# Mutations in a minibinder against an McjB C-terminal domain-containing protein

The target is the microcin J25-processing protein McjB C-terminal domain-containing protein from Actinomycetes.

Target sequence: MALGTEFEVDVRRGERSAAAWAVRAARVLVRLPPRRIEWILKQLHRGSRPAPFDDAERWRRRVVEVSPDAAGRYGCLTRSVATTLLSRRYGAWTTWCVGVRTELPFAAHAWVEADGKLVGEAGDMTTFSRLIVVGRHVNVGDDVS

Starting binder: MKDFERMMRKIQKIKEKVRPKRKRVDGNEDEVITLDDDLLDLVFKIAQSPDSEIRIALRKVNQ

The two are predicted to dock like this:
Amino acid sequence: MALGTEFEVDVRRGERSAAAWAVRAARVLVRLPPRRIEWILKQLHRGSRPAPFDDAERWRRRVVEVSPDAAGRYGCLTRSVATTLLSRRYGAWTTWCVGVRTELPFAAHAWVEADGKLVGEAGDMTTFSRLIVVGRHVNVGDDVS
Amino acid sequence: MKDFERMMRKIQKIKEKVRPKRKRVDGNEDEVITLDDDLLDLVFKIAQSPDSEIRIALRKVNQ
């Protein structure tokens, strides 16, 4: 009912505002050399908790909603960094990944993972080799849960 | 030019360092493959919005 959605509208509006900030920050960050981006994200990862998959998926969706340019094929770095920054704003971390496929056809991509799973990317990333991974959590309990 | 040739060389180095399909000798973990900084720079350029030289080089590599 409309009354039951007021909390959801308020949360969505707050997250969209934070996502807009995260996208602006990400656009600055992705201009840096790759090792500098990696180092900055490693620092930001400290003290955060692993993002639950449903939260990560929602935060990625907010990023795409506020920045259509980041939704496209060549927006993956901005999208993935912004999703990670947004997650950090809420005390959590989505694992940030950059990889390359060298077989067919040669491609490069950046994405995020939560609970060891790909978050919201349309393609199959199993053909990609990871070159950078920031905040991969293999906690003692994660494999048994 | 010479920039194009350097780019093609870098792509070939990436292909040599990154096996097309990983076969795990240990049978366990996804390895993170470390590239030299200039090769990693090219990867980031390819991911963002490759210029015409990058597109041409990728077309040749993918032929």
């Amino acid at each position: 009912m409309a009354l039951g959605t007021e909390f959801e509208v308020d949360v969505r509006r707050g997250e969209r505002s934070a996502a807009a900030w995260a996208v602006r920050a990400a656009r600055v960050l992705v201009r840096l050399p790759p090792r500098r981006i990696e180092w900055i994200l490693k620092q930001l990862h400290r003290g955060s908790r692993p993002a639950p998959f449903d939260d990560a998926e929602r935060w990625r969706r907010r990023v795409v909603e506020v920045s259509p340019d980041a939704a496209g094929r060549y927006g993956c770095l901005t999208r993935s960094v912004a999703t990670t920054l947004l997650s950090r704003r809420y005390g959590a971390w989505t694992t940030w990944c950059v990889g390359v496929r060298t077989e067919l056809p040669f491609a490069a991509h950046a994405w995020v993972e939560a609970d060891g799973k790909l978050v919201g990317e349309a393609g199959d990333m199993t053909t990609f080799s990871r070159l950078i991974v920031v905040g991969r959590h293999v906690n003692v309990g994660d494999d048994v849960s | 030019m010479k920039d194009f040739e350097r780019m093609m060389r870098k792509i070939q180095k990436i292909k040599e360092k990154v096996r097309p399909k990983r076969k795990r000798v240990d049978g366990n973990e996804d390895e993170v493959i470390t590239l030299d900084d200039d090769l990693l720079d090219l990867v980031f350029k390819i991911a963002q919005s490759p210029d015409s030289e990058i597109r041409i080089a990728l077309r040749k590599v993918n032929q």

Every structure and binding effect described here is a computed prediction, not a measurement.

## I46L

The binder mutation I46L is predicted to be neutral, and the starting design remains the running best. In helix 2, I46 lies against the target's F106 and A108. Leucine keeps only F106, while the binder's L58 loses touch with that ring. An equally large hydrophobic side chain seems to serve about as well, despite its different branching.

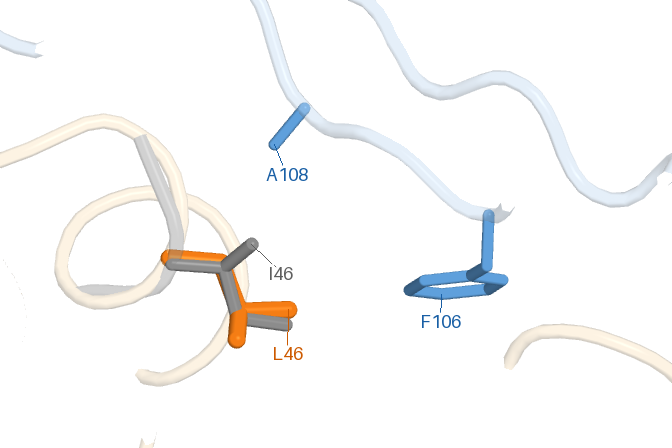
I46L beside target F106 and A108, with the old side chain in gray, the new one in orange and target residues in blue. Here and below, any dashes link polar atoms that lie close in one sampled model; the text counts only contacts that most of the models share.

## D30R/I33D/I46M

D30R/I33D/I46M is expected to be a much weaker binder. In the binder's loop, D30 forms a salt bridge with target R130, and I33 shares a backbone hydrogen bond with it. Neither replacement holds a lasting contact. M46 trades target F106 for A107, and helix 1 also loses contacts. Releasing the loop from the target strand is a plausible cause, though the mutations cannot be judged separately.

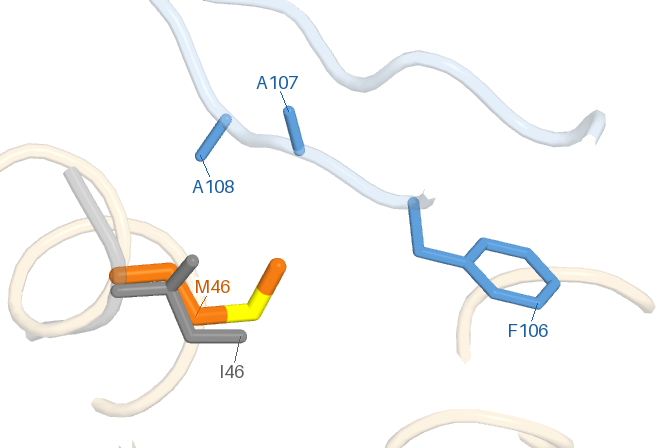
I46M with target F106, A107 and A108.

## L40F

L40F is predicted to be deleterious. From helix 2, L40 fits between the target's helical P34 and R35 and its strand residues L131 and I132. Phenylalanine retains all but R35. Since both side chains are hydrophobic, the likely difficulty is shape: a broad, rigid ring may fit this site less well than leucine.

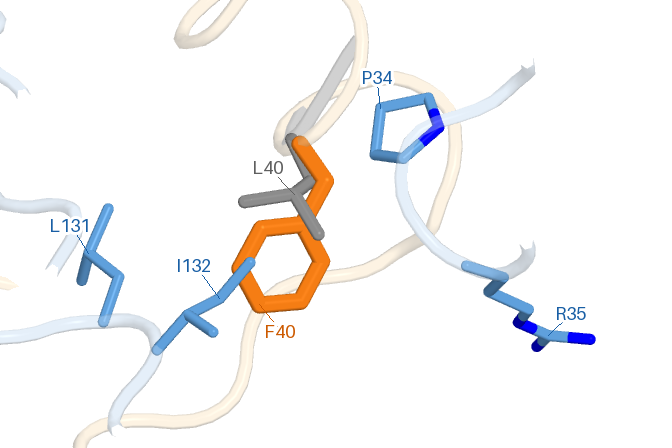
L40F among target P34, R35, L131 and I132.

## R22M/E31I/F44Y

The prediction for R22M/E31I/F44Y is strongly deleterious. The binder's loop positions 22 and 31 have little or no contact before or after. F44 in helix 2, however, sits in a hydrophobic pocket lined by target P34, I37, L77, W96, V98 and I132. Y44 has no stable partner, and the binder shifts on the target. The cost of burying a hydroxyl among nonpolar groups makes F44Y the leading suspect, although it is not tested alone.

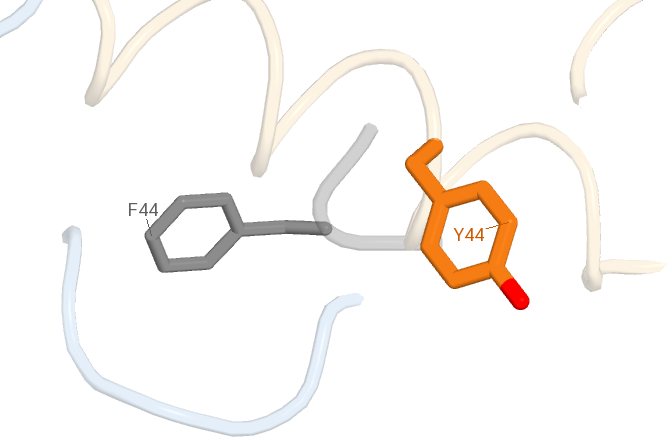
F44Y, with the old binder superimposed on the new pose and no target residue near enough to draw.

## A47N

A47N is expected to bind about as well as the running best and is not retained. In helix 2, A47 meets target L77 and A108. Asparagine keeps A108, exchanges L77 for C76 and H109, and hydrogen-bonds to the backbone of target H109. Meanwhile binder I46 loses target F106. The new bond may merely repay the lost packing and the cost of taking an amide out of water.

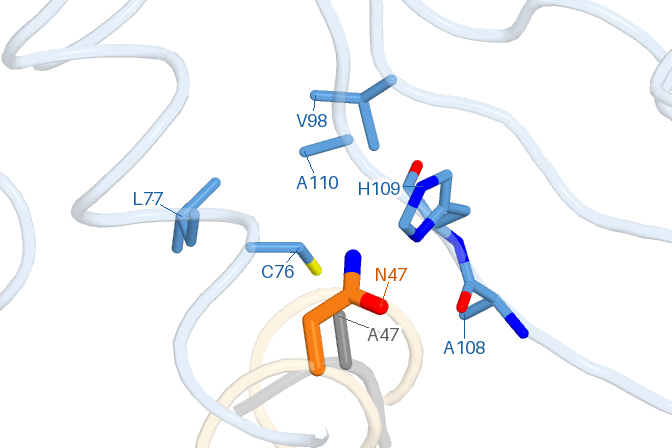
A47N with target C76, L77, V98, A108, H109 and A110.

## I11V/R22Y/V32A

A much weaker binder is expected from I11V/R22Y/V32A. V11 preserves the helix 1 contact with target F106, and Y22 newly reaches target E103. In the loop, V32 rests on target R130, L131 and V133, all of which alanine gives up. Helices 1 and 3 lose contacts too. The result suggests that valine's methyl groups help fasten the loop to the strand, without isolating their contribution.

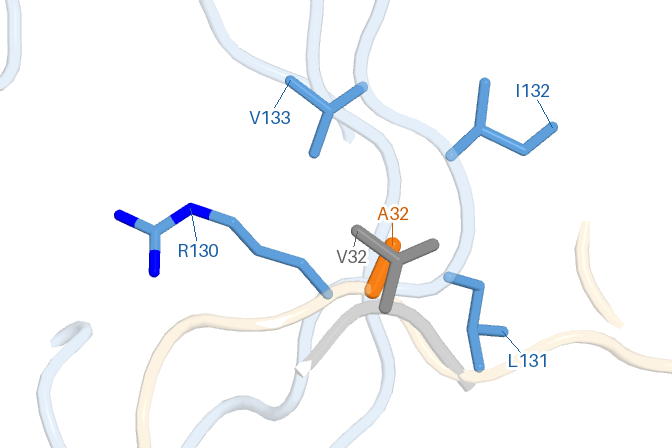
V32A beside target R130, L131, I132 and V133.

## I33L/D37V/F44P

I33L/D37V/F44P is predicted to be strongly deleterious. This candidate cannot be placed reliably on the target, so only the old contacts offer clues. Valine cannot reproduce the salt bridge from binder D37 to target R35. Proline removes the pocket-filling ring of F44 and probably distorts helix 2, since it lacks a backbone amide hydrogen. Leucine could in principle preserve the loop's backbone bond to target R130.

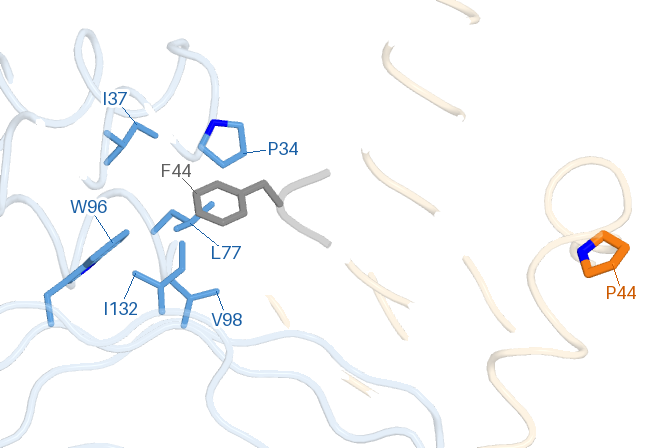
F44P, with the variant superimposed on the earlier pose, among target P34, I37, L77, W96, V98 and I132.

## Q48W

The effect of Q48W is predicted to be neutral, leaving the running best unchanged. At the end of helix 2, Q48 touches target L77, and tryptophan extends that contact to V30 and R31. The wider footprint brings no evident benefit, perhaps because it lies at the rim of the interface, where a ring can remain partly exposed.

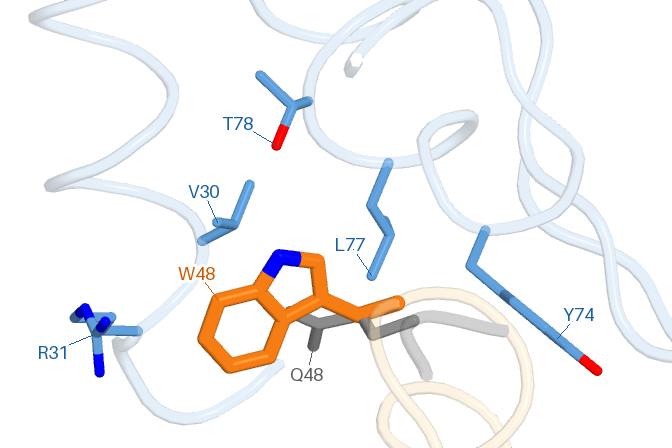
Q48W with target V30, R31, Y74, L77 and T78.

## L35F/V43A/A47R

L35F/V43A/A47R is expected to be a far weaker binder. Beforehand, the binder's L35 and V43 both lean on target L131, and A47 sits close to target L77 and A108. No trustworthy arrangement emerges for the new complex. A long, charged arginine may be hard to house in alanine's place, although the ring at loop position 35 and the shortened side chain at 43 could contribute.

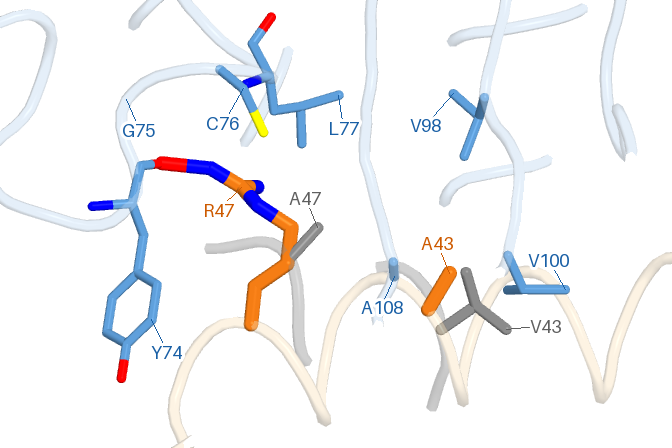
A47R and V43A with target Y74, G75, C76, L77, V98, V100 and A108.

## V32L/I33W/Q48M

Together, V32L/I33W/Q48M are predicted to be strongly deleterious. The binder moves, and its loop leaves the target strand around R130. L32 only grazes target R73, W33 settles against target A107, and M48 has no lasting partner. Bulkier side chains at 32 and 33 may be incompatible with the original strand pairing, even though they are hydrophobic.

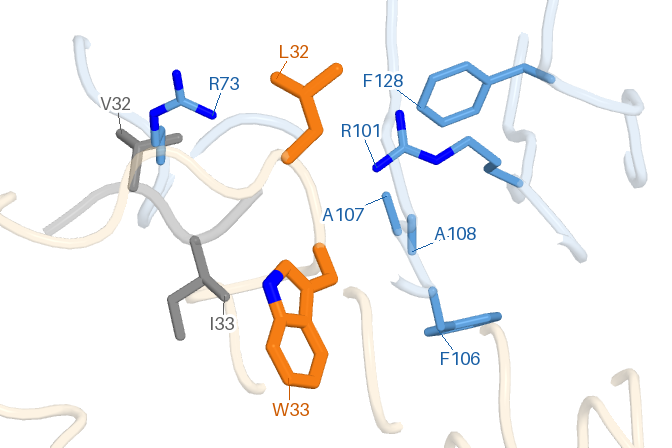
V32L and I33W, with the old binder overlaid on the new pose, near target R73, R101, F106, A107, A108 and F128.

## K15Q

K15Q is predicted to be beneficial and becomes the running best. In helix 1, K15 contacts target T102 and F106, whereas glutamine keeps only F106. Binder V18 gains target S129, and binder V43 gains target V100, while some contacts with target T102, E103 and F106 disappear. An uncharged side chain may let the helices settle better against this largely nonpolar surface, but the mixed changes give no clear explanation.

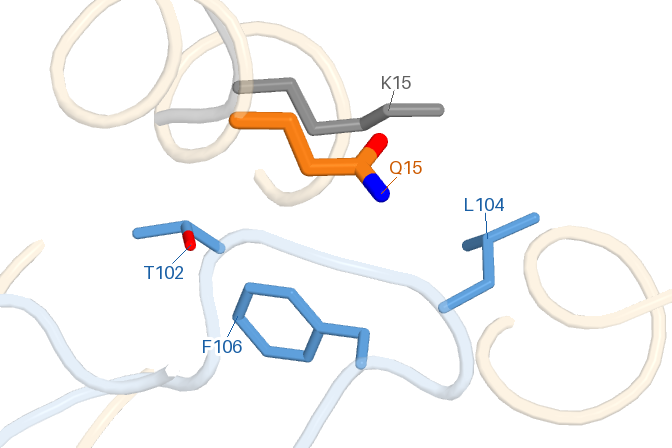
K15Q beside target T102, L104 and F106.

## I33V/V43A/Q48M

Added to the K15Q design, I33V/V43A/Q48M is predicted to be neutral and is not carried forward. V33 preserves the backbone bond with target R130. A43 has only glancing contact where valine meets target V100 and L131, while M48 keeps target L77 and adds V30. Binder D30 also gains a salt bridge and a backbone hydrogen bond with target R136. These gains and losses may cancel, or each may matter little.

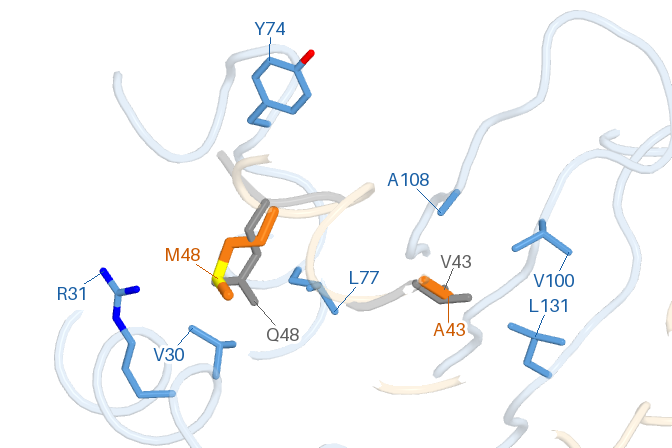
V43A and Q48M with target V30, R31, Y74, L77, V100, A108 and L131.

## D30N/I33V/S49G

D30N/I33V/S49G is expected to give a stronger binder, and all three mutations join K15Q in the running best. Where D30 only brushes target R136, N30 makes a backbone hydrogen bond. V33 keeps its bond to target R130 and adds packing against L131. Position 49, just beyond helix 2, skims target Y74 as either serine or glycine. A better-seated loop is plausible, but I33V and a bond to R136 also occur in the preceding neutral candidate, so neither clearly explains the gain.

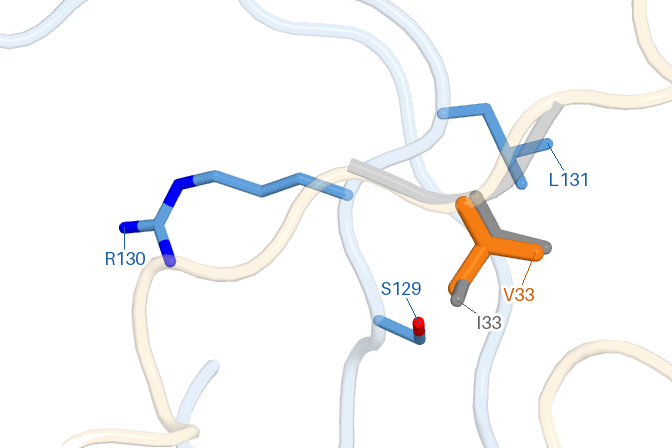
I33V alongside target S129, R130 and L131.

## E31A/D41R/N62D

E31A/D41R/N62D is predicted to be highly deleterious. In helix 3, N62 lies against target P105 and hydrogen-bonds to the backbone of F106. Aspartate loses both and just reaches target L104, perhaps because its side chain cannot donate a hydrogen bond. R41 in helix 2 makes closer contact with target P34, and position 31 remains marginal. E31A and D41R also make the binder more positive near target R130 and R35, so charge may share responsibility.

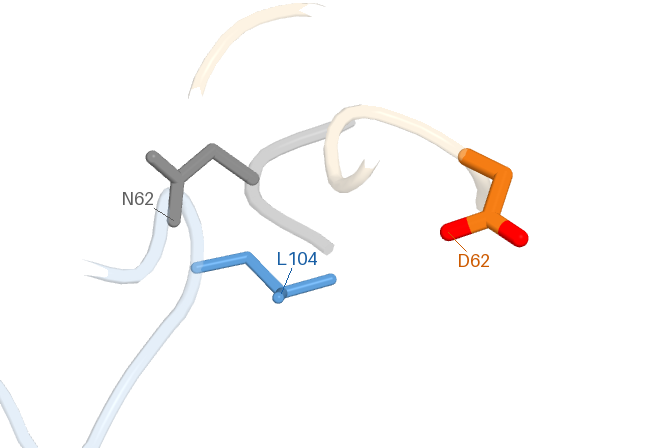
N62D near target L104, with the old binder superimposed on the new pose.

## N30K

No appreciable change in binding is predicted for N30K, and the running best keeps asparagine. Lysine loses the backbone hydrogen bond to target R136 and finds no regular partner. That bond therefore appears dispensable, a reminder that a visible interaction need not contribute much.

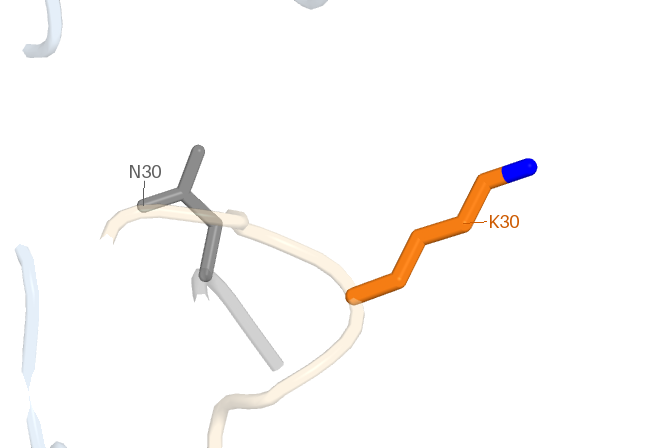
N30K, with the old binder overlaid on the new pose and no target residue close enough to show.

## L35A/L40Y/Q48I

Much weaker binding is expected of L35A/L40Y/Q48I. Its placement is too uncertain to assign new contacts. In the running best, L35 and L40 both cover target L131, and Q48 meets target L77. Alanine removes much of the hydrophobic surface at 35, while tyrosine brings a ring to 40, where phenylalanine is already predicted to be unfavorable. The two changes may jointly undermine the same patch.

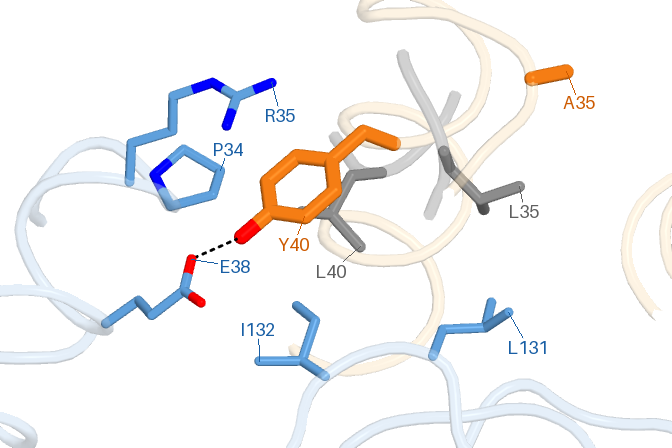
L40Y and L35A with target P34, R35, E38, L131 and I132.

## L35V

L35V is predicted to be neutral, so leucine stays. Valine maintains the loop's packing against target L131 but loses the backbone hydrogen bond to target R35. A smaller aliphatic side chain appears sufficient here, and the lost bond seems to matter little.

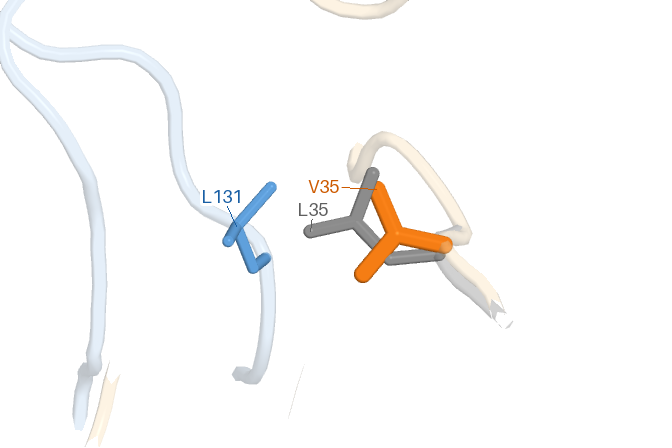
L35V beside target L131.

## I14F/L35Y/I46V

The candidate I14F/L35Y/I46V is expected to be a much weaker binder. In helix 1, I14 contacts target V100 and F106, whereas phenylalanine meets L131 instead. Binder Q15 and V18 also lose target F106 and V100, respectively. Y35 keeps target L131 without the bond to R35, and V46 retains isoleucine's partners. The new rings may crowd the area around L131 and displace helix 1, though neither is tested alone.

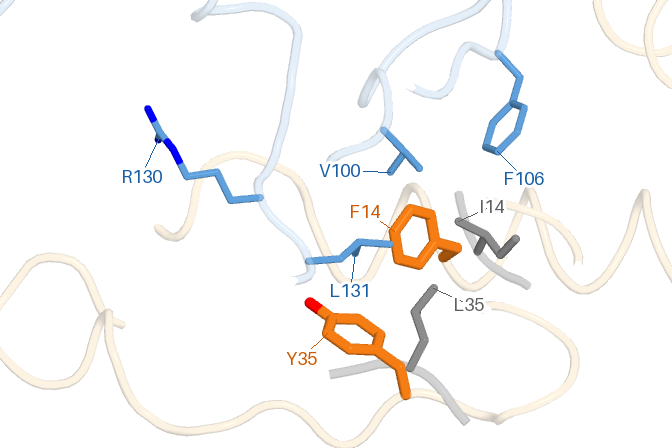
L35Y and I14F with target V100, F106, R130 and L131.

## The final design: K15Q/D30N/I33V/S49G

The best design overall carries K15Q/D30N/I33V/S49G. It is expected to be a stronger binder than the starting design, and its interface is modelled with confidence.

Final binder: MKDFERMMRKIQKIQEKVRPKRKRVDGNENEVVTLDDDLLDLVFKIAQGPDSEIRIALRKVNQ

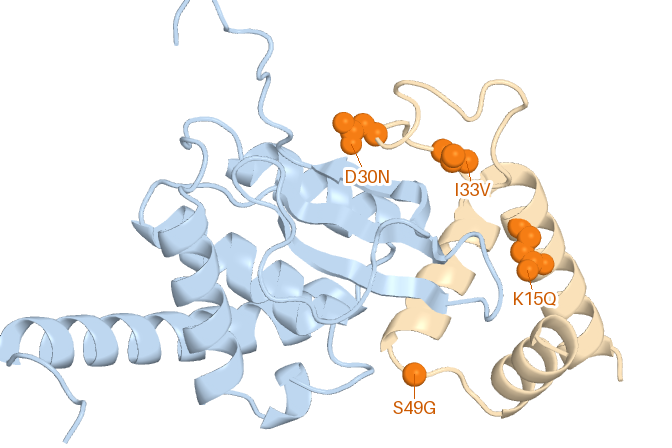
The whole final complex, with the target in pale blue, the binder in pale orange and side chains that differ from the start as orange spheres.

## What this target wants from a binder

The predictions favor a closely fitted hydrophobic core on helix 2. Binder F44 fills the pocket around target W96 and V98, L40 spans target P34 and L131, and D37 adds a salt bridge to target R35. Leucine is preferred to phenylalanine at 40. The case for F44 rests on its contacts and on combined mutations.

Along the target strand, the predictions favor compact aliphatic residues in the binder's loop: valine at 32, valine or isoleucine at 33 with its backbone bonded to target R130, and leucine or valine at 35. Around target V100 and F106, the favored design presents hydrophobic I11, I14, V18, I46 and L58, with N62 bonded to the target backbone. Glutamine in place of lysine at 15 is the only predicted gain traced to a single mutation.

The binder tolerates lysine at 30, leucine at 46, asparagine at 47 and tryptophan at 48, without predicted benefit even where contacts are added. Strongly disfavored candidates include those with tyrosine or proline at 44, alanine or leucine at 32, aspartate or tryptophan at 33, rings at 14 or 35, arginine at 47, or aspartate at 62. Each comes with other mutations, so these are cautions rather than individual verdicts. Overall, the predictions favor preserving the shape of the core and the loop's backbone pairing while making modest changes around them.